# Nanobody substitutions against a DUF5348 protein

The target is a DUF5348 domain-containing protein from Paenibacillaceae.

Target sequence: MRKNAFLTYDPSKDQWGVKLRGRWYRMSCGERFGLKIGRTYVGCRLELDTTWYVELPDNTRFILHPRSAYSVSVEA

Starting nanobody, numbered sequentially along the chain: DVQLVESGGGLVQAGGSLRLSCAASGFTFSDYQMYWGRQAPGKGREWVSGITGDGDATAYASSVKGRFTISRDNAKNTLYLQMNNLKPEDTALYYCVKDGYPDEGDPYGGDGYDYWGQGTQVTVSS

A model of the two together, with the target as the first chain:
């Protein structure tokens, strides 16, 4: 089931994750979710190279900044 | 119709506090993620803080983390922003925002458009 959430960074573990139903879940590289860009949720895939980013459907890299939070839509 | 009415803005000295409220109607409030946005003079709109429909998760822009607290009362259809340790750079028109998609299930249950209120002015003097 689809659920809106916030993607946040844990610097102590170098992980991104979401809080769902009171519990924080790590997002793995290769995991797909929707990223809110403007008014819409755009399907993307979490990746790590020299920095964390998501790959958008047009193969653009959207760099994730560790101090930012992002609105996302995930399958829960 | 979706209505979002912000209140609680005003003039405050640096270091002070304000509590913003947003009265929501025209939709099932608890089904939707809500946001506070702001627009400083001569600048674009900035996302400030968000909260999921059930209130389980919150997130903050780095510029306000630790100083601002978002909350909601789903029984009163009201969104809140507690702003502490205010700084002149927090001066802005603050908007209550409804996400266009329901928090869970079928994304087509909403109309896909974010709704913005009229805003409430916060002015922080040095």
């Amino acid at each position: 089931m689809r659920k809106n959430a916030f993607l946040t960074y844990d610097p102590s573990k170098d992980q991104w994750g979401v809080k769902l139903r009171g519990r924080w879940y790590r997002m793995s590289c290769g995991e797909r979710f929707g990223l809110k860009i403007g008014r819409t949720y755009v399907g993307c895939r979490l990746e790590l190279d020299t920095t964390w980013y998501v790959e958008l459907p047009d193969n653009t890299r959207f760099i994730l900044h560790p101090r930012s939070a992002y609105s996302v839509s995930v399958e829960a | 119709d979706v209505q979002l009415v912000e209140s609680g803005g005003g003039l405050v000295q640096a270091g002070g506090s304000l509590r913003l409220s947003c009265a929501a109607s025209g939709f099932t409030f608890s089904d939707y993620q809500m946001y506070w946005g702001r627009q400083a003079p001569g600048k674009g709109r900035e996302w400030v803080s968000g909260i999921t429909g059930d209130g389980d998760a919150t997130a903050y822009a780095s510029s306000v983390k630790g100083r601002f607290t978002i909350s909601r009362d789903n029984a009163k259809n009201t969104l809140y922003l507690q702003m502490n340790n205010l700084k002149p750079e927090d001066t802005a028109l603050y908007y209550c925002v409804k996400d266009g998609y329901p928090d869970e299930g079928d994304p087509y249950g909403g109309d896909g458009y974010d709704y913005w209120g009229q805003g409430t002015q916060v002015t922080v003097s040095s």

All structures and outcomes here are computed predictions, with no experiment to confirm them.

1. The mutant combining D56H and G105S scores far below the starting sequence, which remains the parent. In the parent, Asp56 of CDR2 hydrogen-bonds to the backbone of target Arg21 and Gly22, while Gly105 of CDR3 pairs backbone to backbone with target Arg2. The mutant cannot be placed reliably on the target, and the effects of its two substitutions cannot be separated.

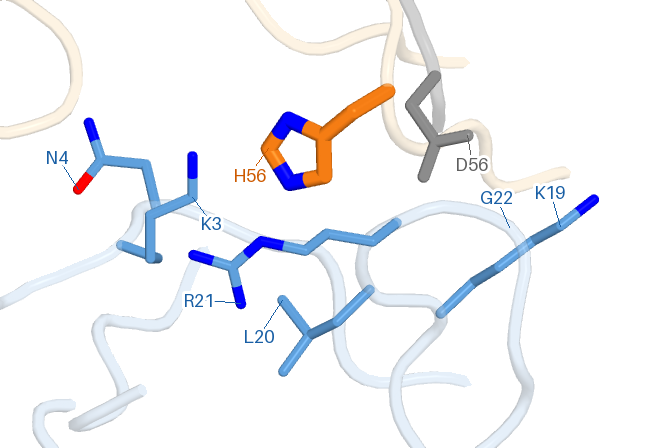
D56H is shown near target Lys19, Arg21 and Gly22, with the old side chain gray, the new one orange and target residues blue. Dashes in these pictures mark polar contacts in a single prediction; the description keeps to bonds found in a majority of the models.

2. E104Y, in CDR3, is predicted to destabilize the complex. The binder's Glu104 lies against target Lys3 and forms a salt bridge with it. Tyrosine removes the charge and adds a bulky ring. Either could matter, but the mutant's placement is too uncertain to tell.

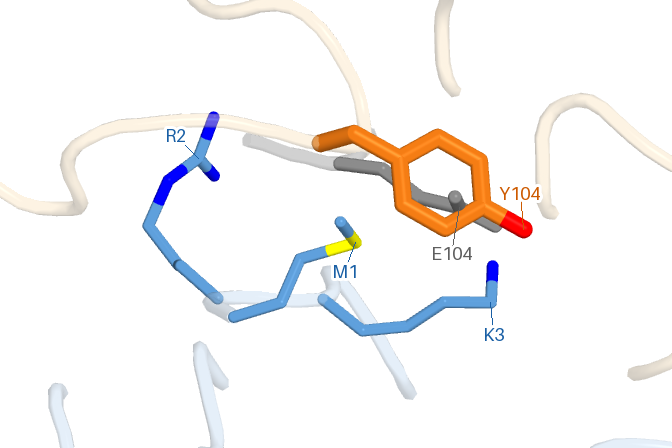
E104Y is shown with target Met1, Arg2 and Lys3.

3. Together, A57E and D103Y score far below the parent sequence. Ala57 of CDR2 rests against target Lys19, and Asp103 of CDR3 holds target Asn4 through both backbone and side chain. Both replacements are larger and may crowd these contacts, although no dependable model of the complex emerges.

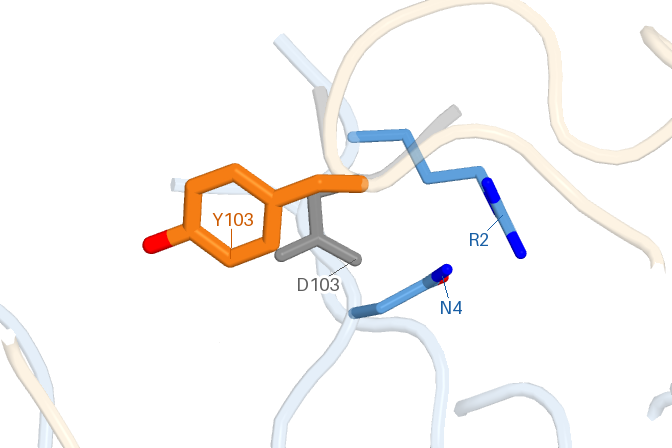
D103Y appears beside target Arg2 and Asn4.

4. D56M with G105A is predicted to destabilize the complex greatly. Methionine cannot reproduce the hydrogen bonds from the Asp56 side chain to the target's Arg21–Gly22 loop, and alanine adds a methyl group where the binder's backbone meets target Arg2. Either is a plausible cause, and the binding geometry is unresolved.

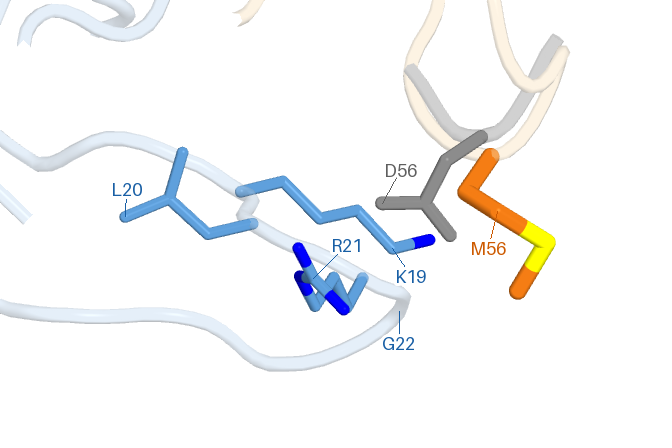
D56M is drawn with target Lys19, Leu20, Arg21 and Gly22.

5. The pair G50S and P102I scores far below the parent sequence. Gly50 of CDR2 only grazes target Phe6, while the backbone of Pro102 in CDR3 hydrogen-bonds to target Arg2. Glycine and proline both have unusual backbone preferences, so replacing them may reshape the loops, but there is no reliable structure to confirm this.

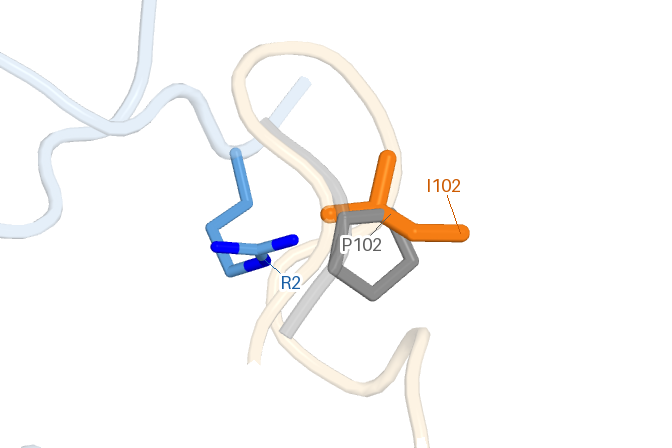
P102I is overlaid on the parent's pose beside target Arg2.

6. Y101T, in CDR3, scores above the parent sequence and replaces it. Like tyrosine, threonine sits against target Tyr41 and makes a backbone hydrogen bond to target Asn4, so the ring appears dispensable. Nearby, binder Glu104 gains a backbone hydrogen bond to target Arg2, while binder Asp103 loses its packing against Asn4. The smaller, branched side chain may let the loop settle better along the target's N-terminal strand.

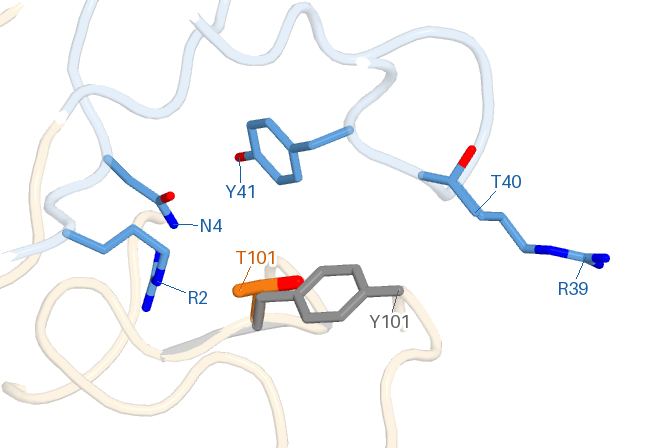
Y101T is shown among target Arg2, Asn4, Arg39 and Tyr41.

7. Combining Y35W and D103F is predicted to destabilize the complex severely. In the current parent, Tyr35 of CDR1 only brushes target Lys36, whereas binder Asp103 forms a salt bridge with target Lys3 and pairs with the backbone of Asn4. Phenylalanine cannot keep that salt bridge, and tryptophan adds bulk. With no trustworthy placement for the mutant, both remain suspects.

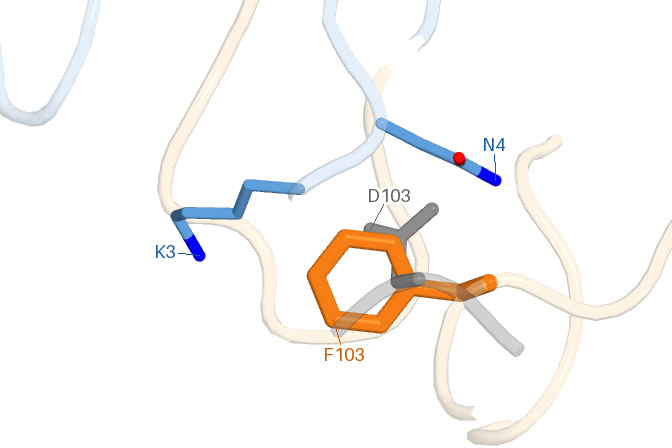
D103F appears with target Lys3 and Asn4.

8. G105Y alone scores far below the parent sequence. The binder's Gly105 hydrogen-bonds to target Arg2 through its backbone, and with tyrosine there the complex has no well-defined arrangement. The close approach probably depends on glycine's small size or backbone freedom, which would also fit the serine and alanine of mutants 1 and 4.

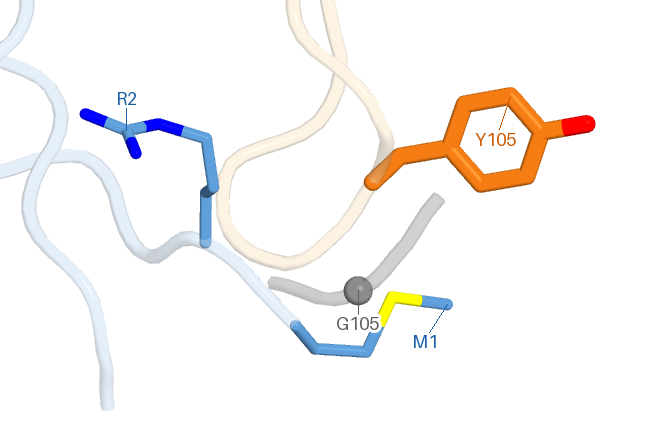
G105Y is drawn beside target Met1 and Arg2.

9. A large destabilization is predicted for D99E. Asp99 of CDR3 makes a salt bridge with target Lys36 and a hydrogen bond to target Tyr41. Glutamate keeps the charge but is one methylene longer. Its contacts cannot be assigned reliably, yet the result suggests that the carboxylate's exact reach matters here.

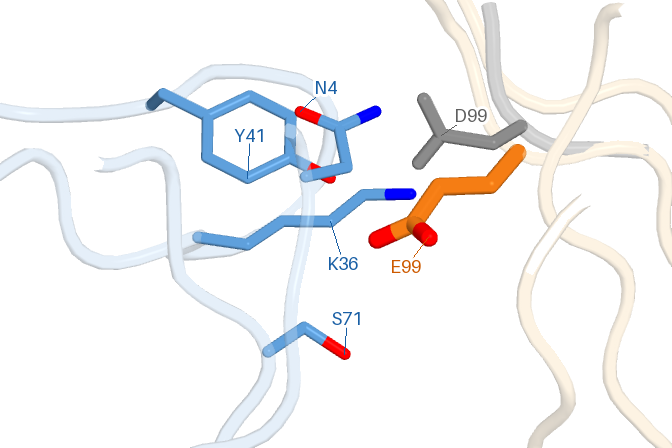
D99E is overlaid on the parent's pose with target Asn4, Lys36, Tyr41 and Ser71.

10. G105L with D106Y scores far below the parent sequence. Asp106 of CDR3 has only marginal contact with target Arg2, the residue that binder Gly105 holds by hydrogen bonds. The mutant finds no convincing placement. Losing the glycine could be enough to explain this, though Tyr106 may contribute.

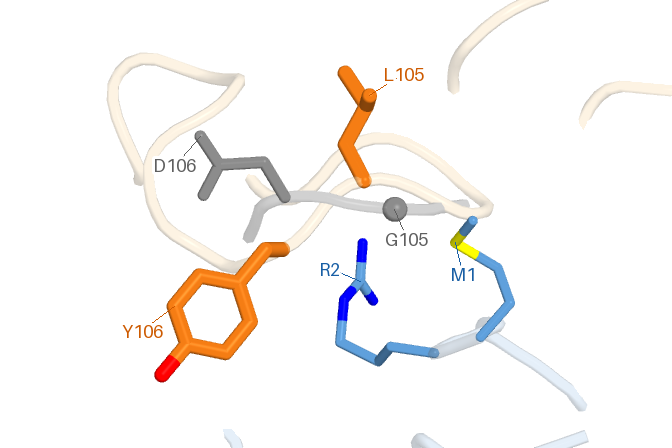
G105L and D106Y are overlaid on the parent's pose near target Met1 and Arg2.

11. I51V and D54Y, both in CDR2, are together predicted to destabilize the complex. Binder position 51 skims target Phe6 with either side chain, and position 54 trades a faint contact with target Lys3 for one with Arg21. The clearer changes are among their neighbors: Asp56 loses hydrogen bonds to target Lys19 and Gly22, and Ala57 no longer rests on Lys19. The pair seems to act indirectly, by disturbing the loop.

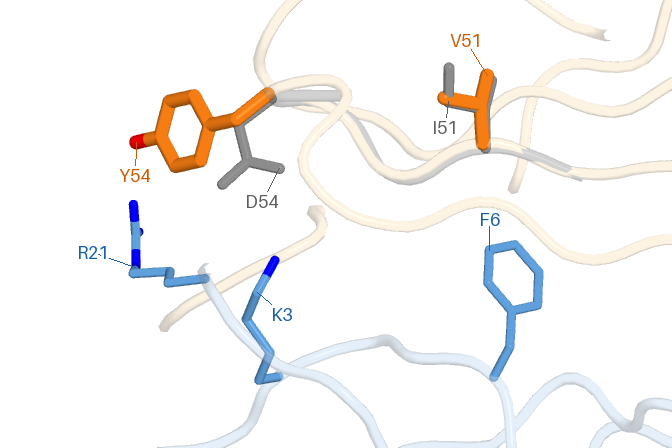
I51V and D54Y are shown with target Lys3, Phe6 and Arg21.

12. On its own, A57E scores below the parent sequence. Glutamate keeps the contact with target Lys19 and adds a hydrogen bond to the backbone of Gly22. However, binder Asp56 loses its hold on target Arg21 and its hydrogen bond to Lys19, as though the adjacent acids compete for one site. The larger drop in mutant 3 suggests that D103Y did additional harm there.

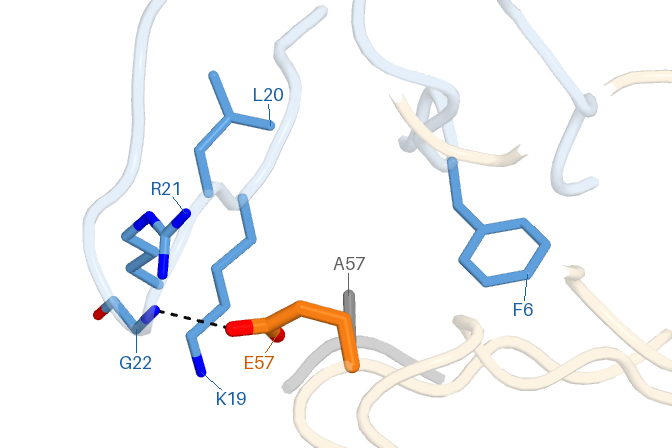
A57E appears with target Phe6, Lys19, Arg21 and Gly22.

13. Q33L, in CDR1, is predicted to stabilize the complex and is carried forward. Glutamine lies against target Phe6 and hydrogen-bonds to Ser71. Leucine gives up that bond but keeps the Phe6 contact, and binder Glu104 gains contact with target Met1. A nonpolar side chain probably suits the aromatic ring well enough to outweigh the lost hydrogen bond.

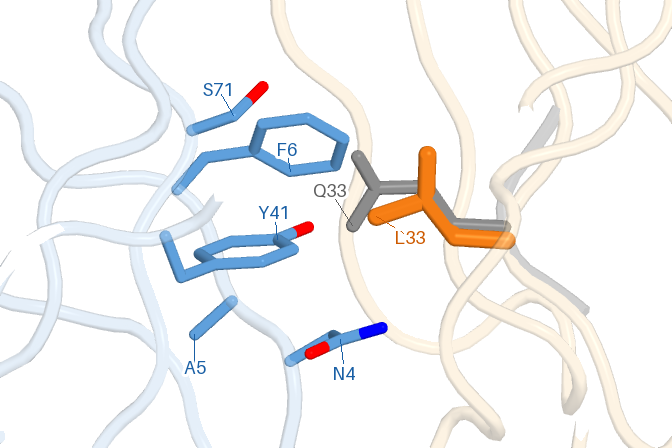
Q33L is drawn among target Asn4, Phe6, Tyr41 and Ser71.

14. The mutant carrying Y35S and E104S scores above the parent sequence and becomes the new parent. Binder Tyr35 only grazes target Lys36, and Ser35 has no persistent target contact. At binder position 104, serine gives up glutamate's packing against target Met1 and Lys3, along with the Lys3 salt bridge, and makes a backbone hydrogen bond to Arg2. Framework Trp47 also loses contact with target Phe6. These changes are mostly losses and do not explain the gain.

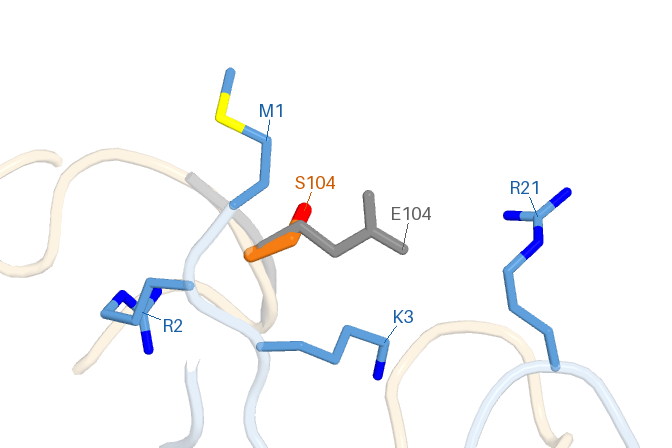
E104S is shown with target Met1, Arg2, Lys3 and Arg21.

15. S104Y with Y113D, both in CDR3, is predicted to destabilize the complex strongly. Tyr104 lies against target Met1 and Lys3, and Asp113 just reaches target Arg39, where the parent's Tyr113 has no steady contact. Binder Tyr108 also gains contacts with target Gly34 and Tyr41. In exchange, binder positions 102, 104 and 105 each lose a backbone hydrogen bond to target Arg2, and binder Trp47 leaves target Ala69. The new packing apparently cannot make up for this. Harm from Tyr104 would agree with mutant 2, but Asp113 may share the blame.

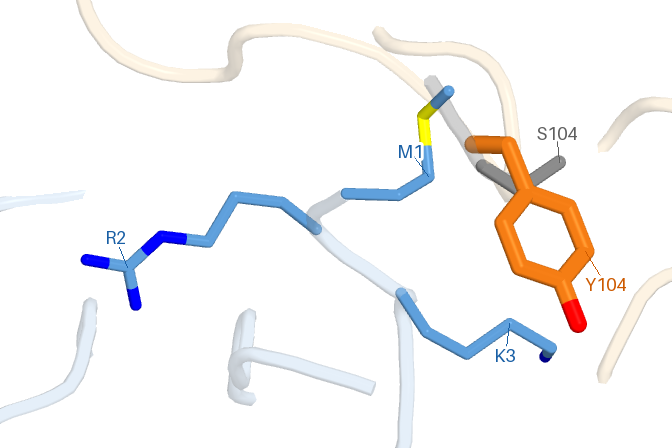
S104Y appears beside target Met1, Arg2 and Lys3.

16. The reversion S35Y scores far below the parent sequence. The restored tyrosine brushes target Lys36, and binder Trp47 and Tyr113 gain contact with target Phe6 and Arg39, respectively. Meanwhile, backbone hydrogen bonds vanish from binder Asp56 to target Lys19 and from binder Ser104 to target Arg2. A large residue here may shift how the whole binder sits. Because this mutant isolates position 35, it points to Y35S as the source of the gain in mutant 14.

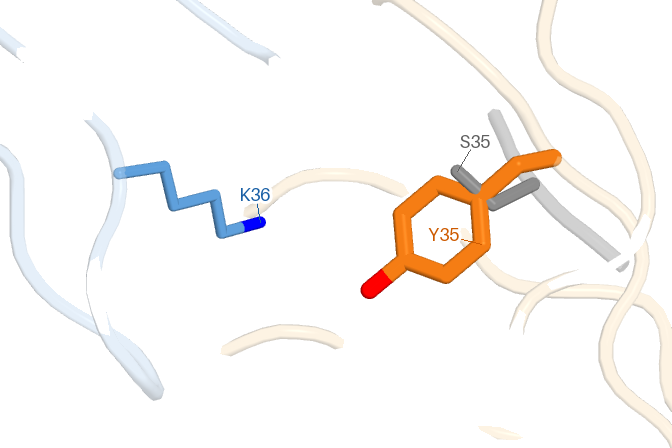
S35Y is drawn with target Lys36.

The best design is mutant 14, which carries Q33L, Y35S, Y101T and E104S. It scores far above the starting sequence, and its interface is predicted with moderate confidence.

Final sequence: DVQLVESGGGLVQAGGSLRLSCAASGFTFSDYLMSWGRQAPGKGREWVSGITGDGDATAYASSVKGRFTISRDNAKNTLYLQMNNLKPEDTALYYCVKDGTPDSGDPYGGDGYDYWGQGTQVTVSS

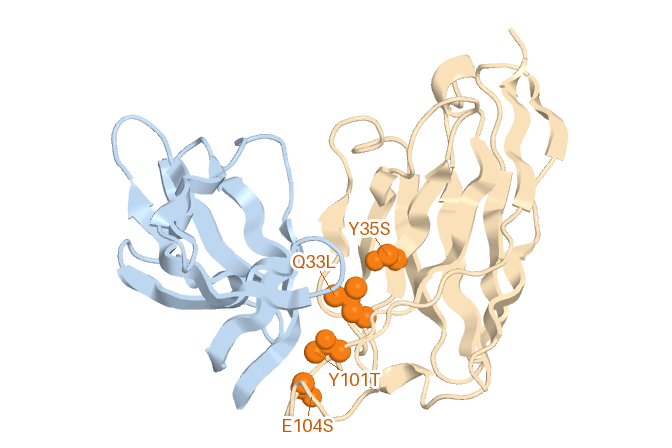
The final complex shows the target in pale blue and the binder in pale orange, with side chains that differ from the start as orange spheres.

Against this target, the predictions favor a CDR3 whose backbone, from position 101 to 105, hydrogen-bonds to target Arg2 and Asn4. They prefer threonine to tyrosine at 101, accept serine at 104 and favor glycine at 105. The modelled interface also uses acids to meet the target's lysines: binder Asp99 and Asp114 pair with Lys36, and binder Asp103 with Lys3. In CDR2, Asp56 holds the target's Arg21–Gly22 loop, with the small Ala57 beside it. In CDR1, the predictions favor nonpolar Leu33 against target Phe6, which binder Thr52 and Ala59 also touch, and a small serine at 35.

They disfavor replacing binder Gly105, lengthening Asp99, adding a second acid at 57, or placing aromatic rings at 35 and 104. Changes at binder positions 56, 102 and 103 also look risky, though they appear only in double mutants. Overall, keeping the backbone hydrogen bonds seems to matter more to predicted stability than adding side-chain contacts.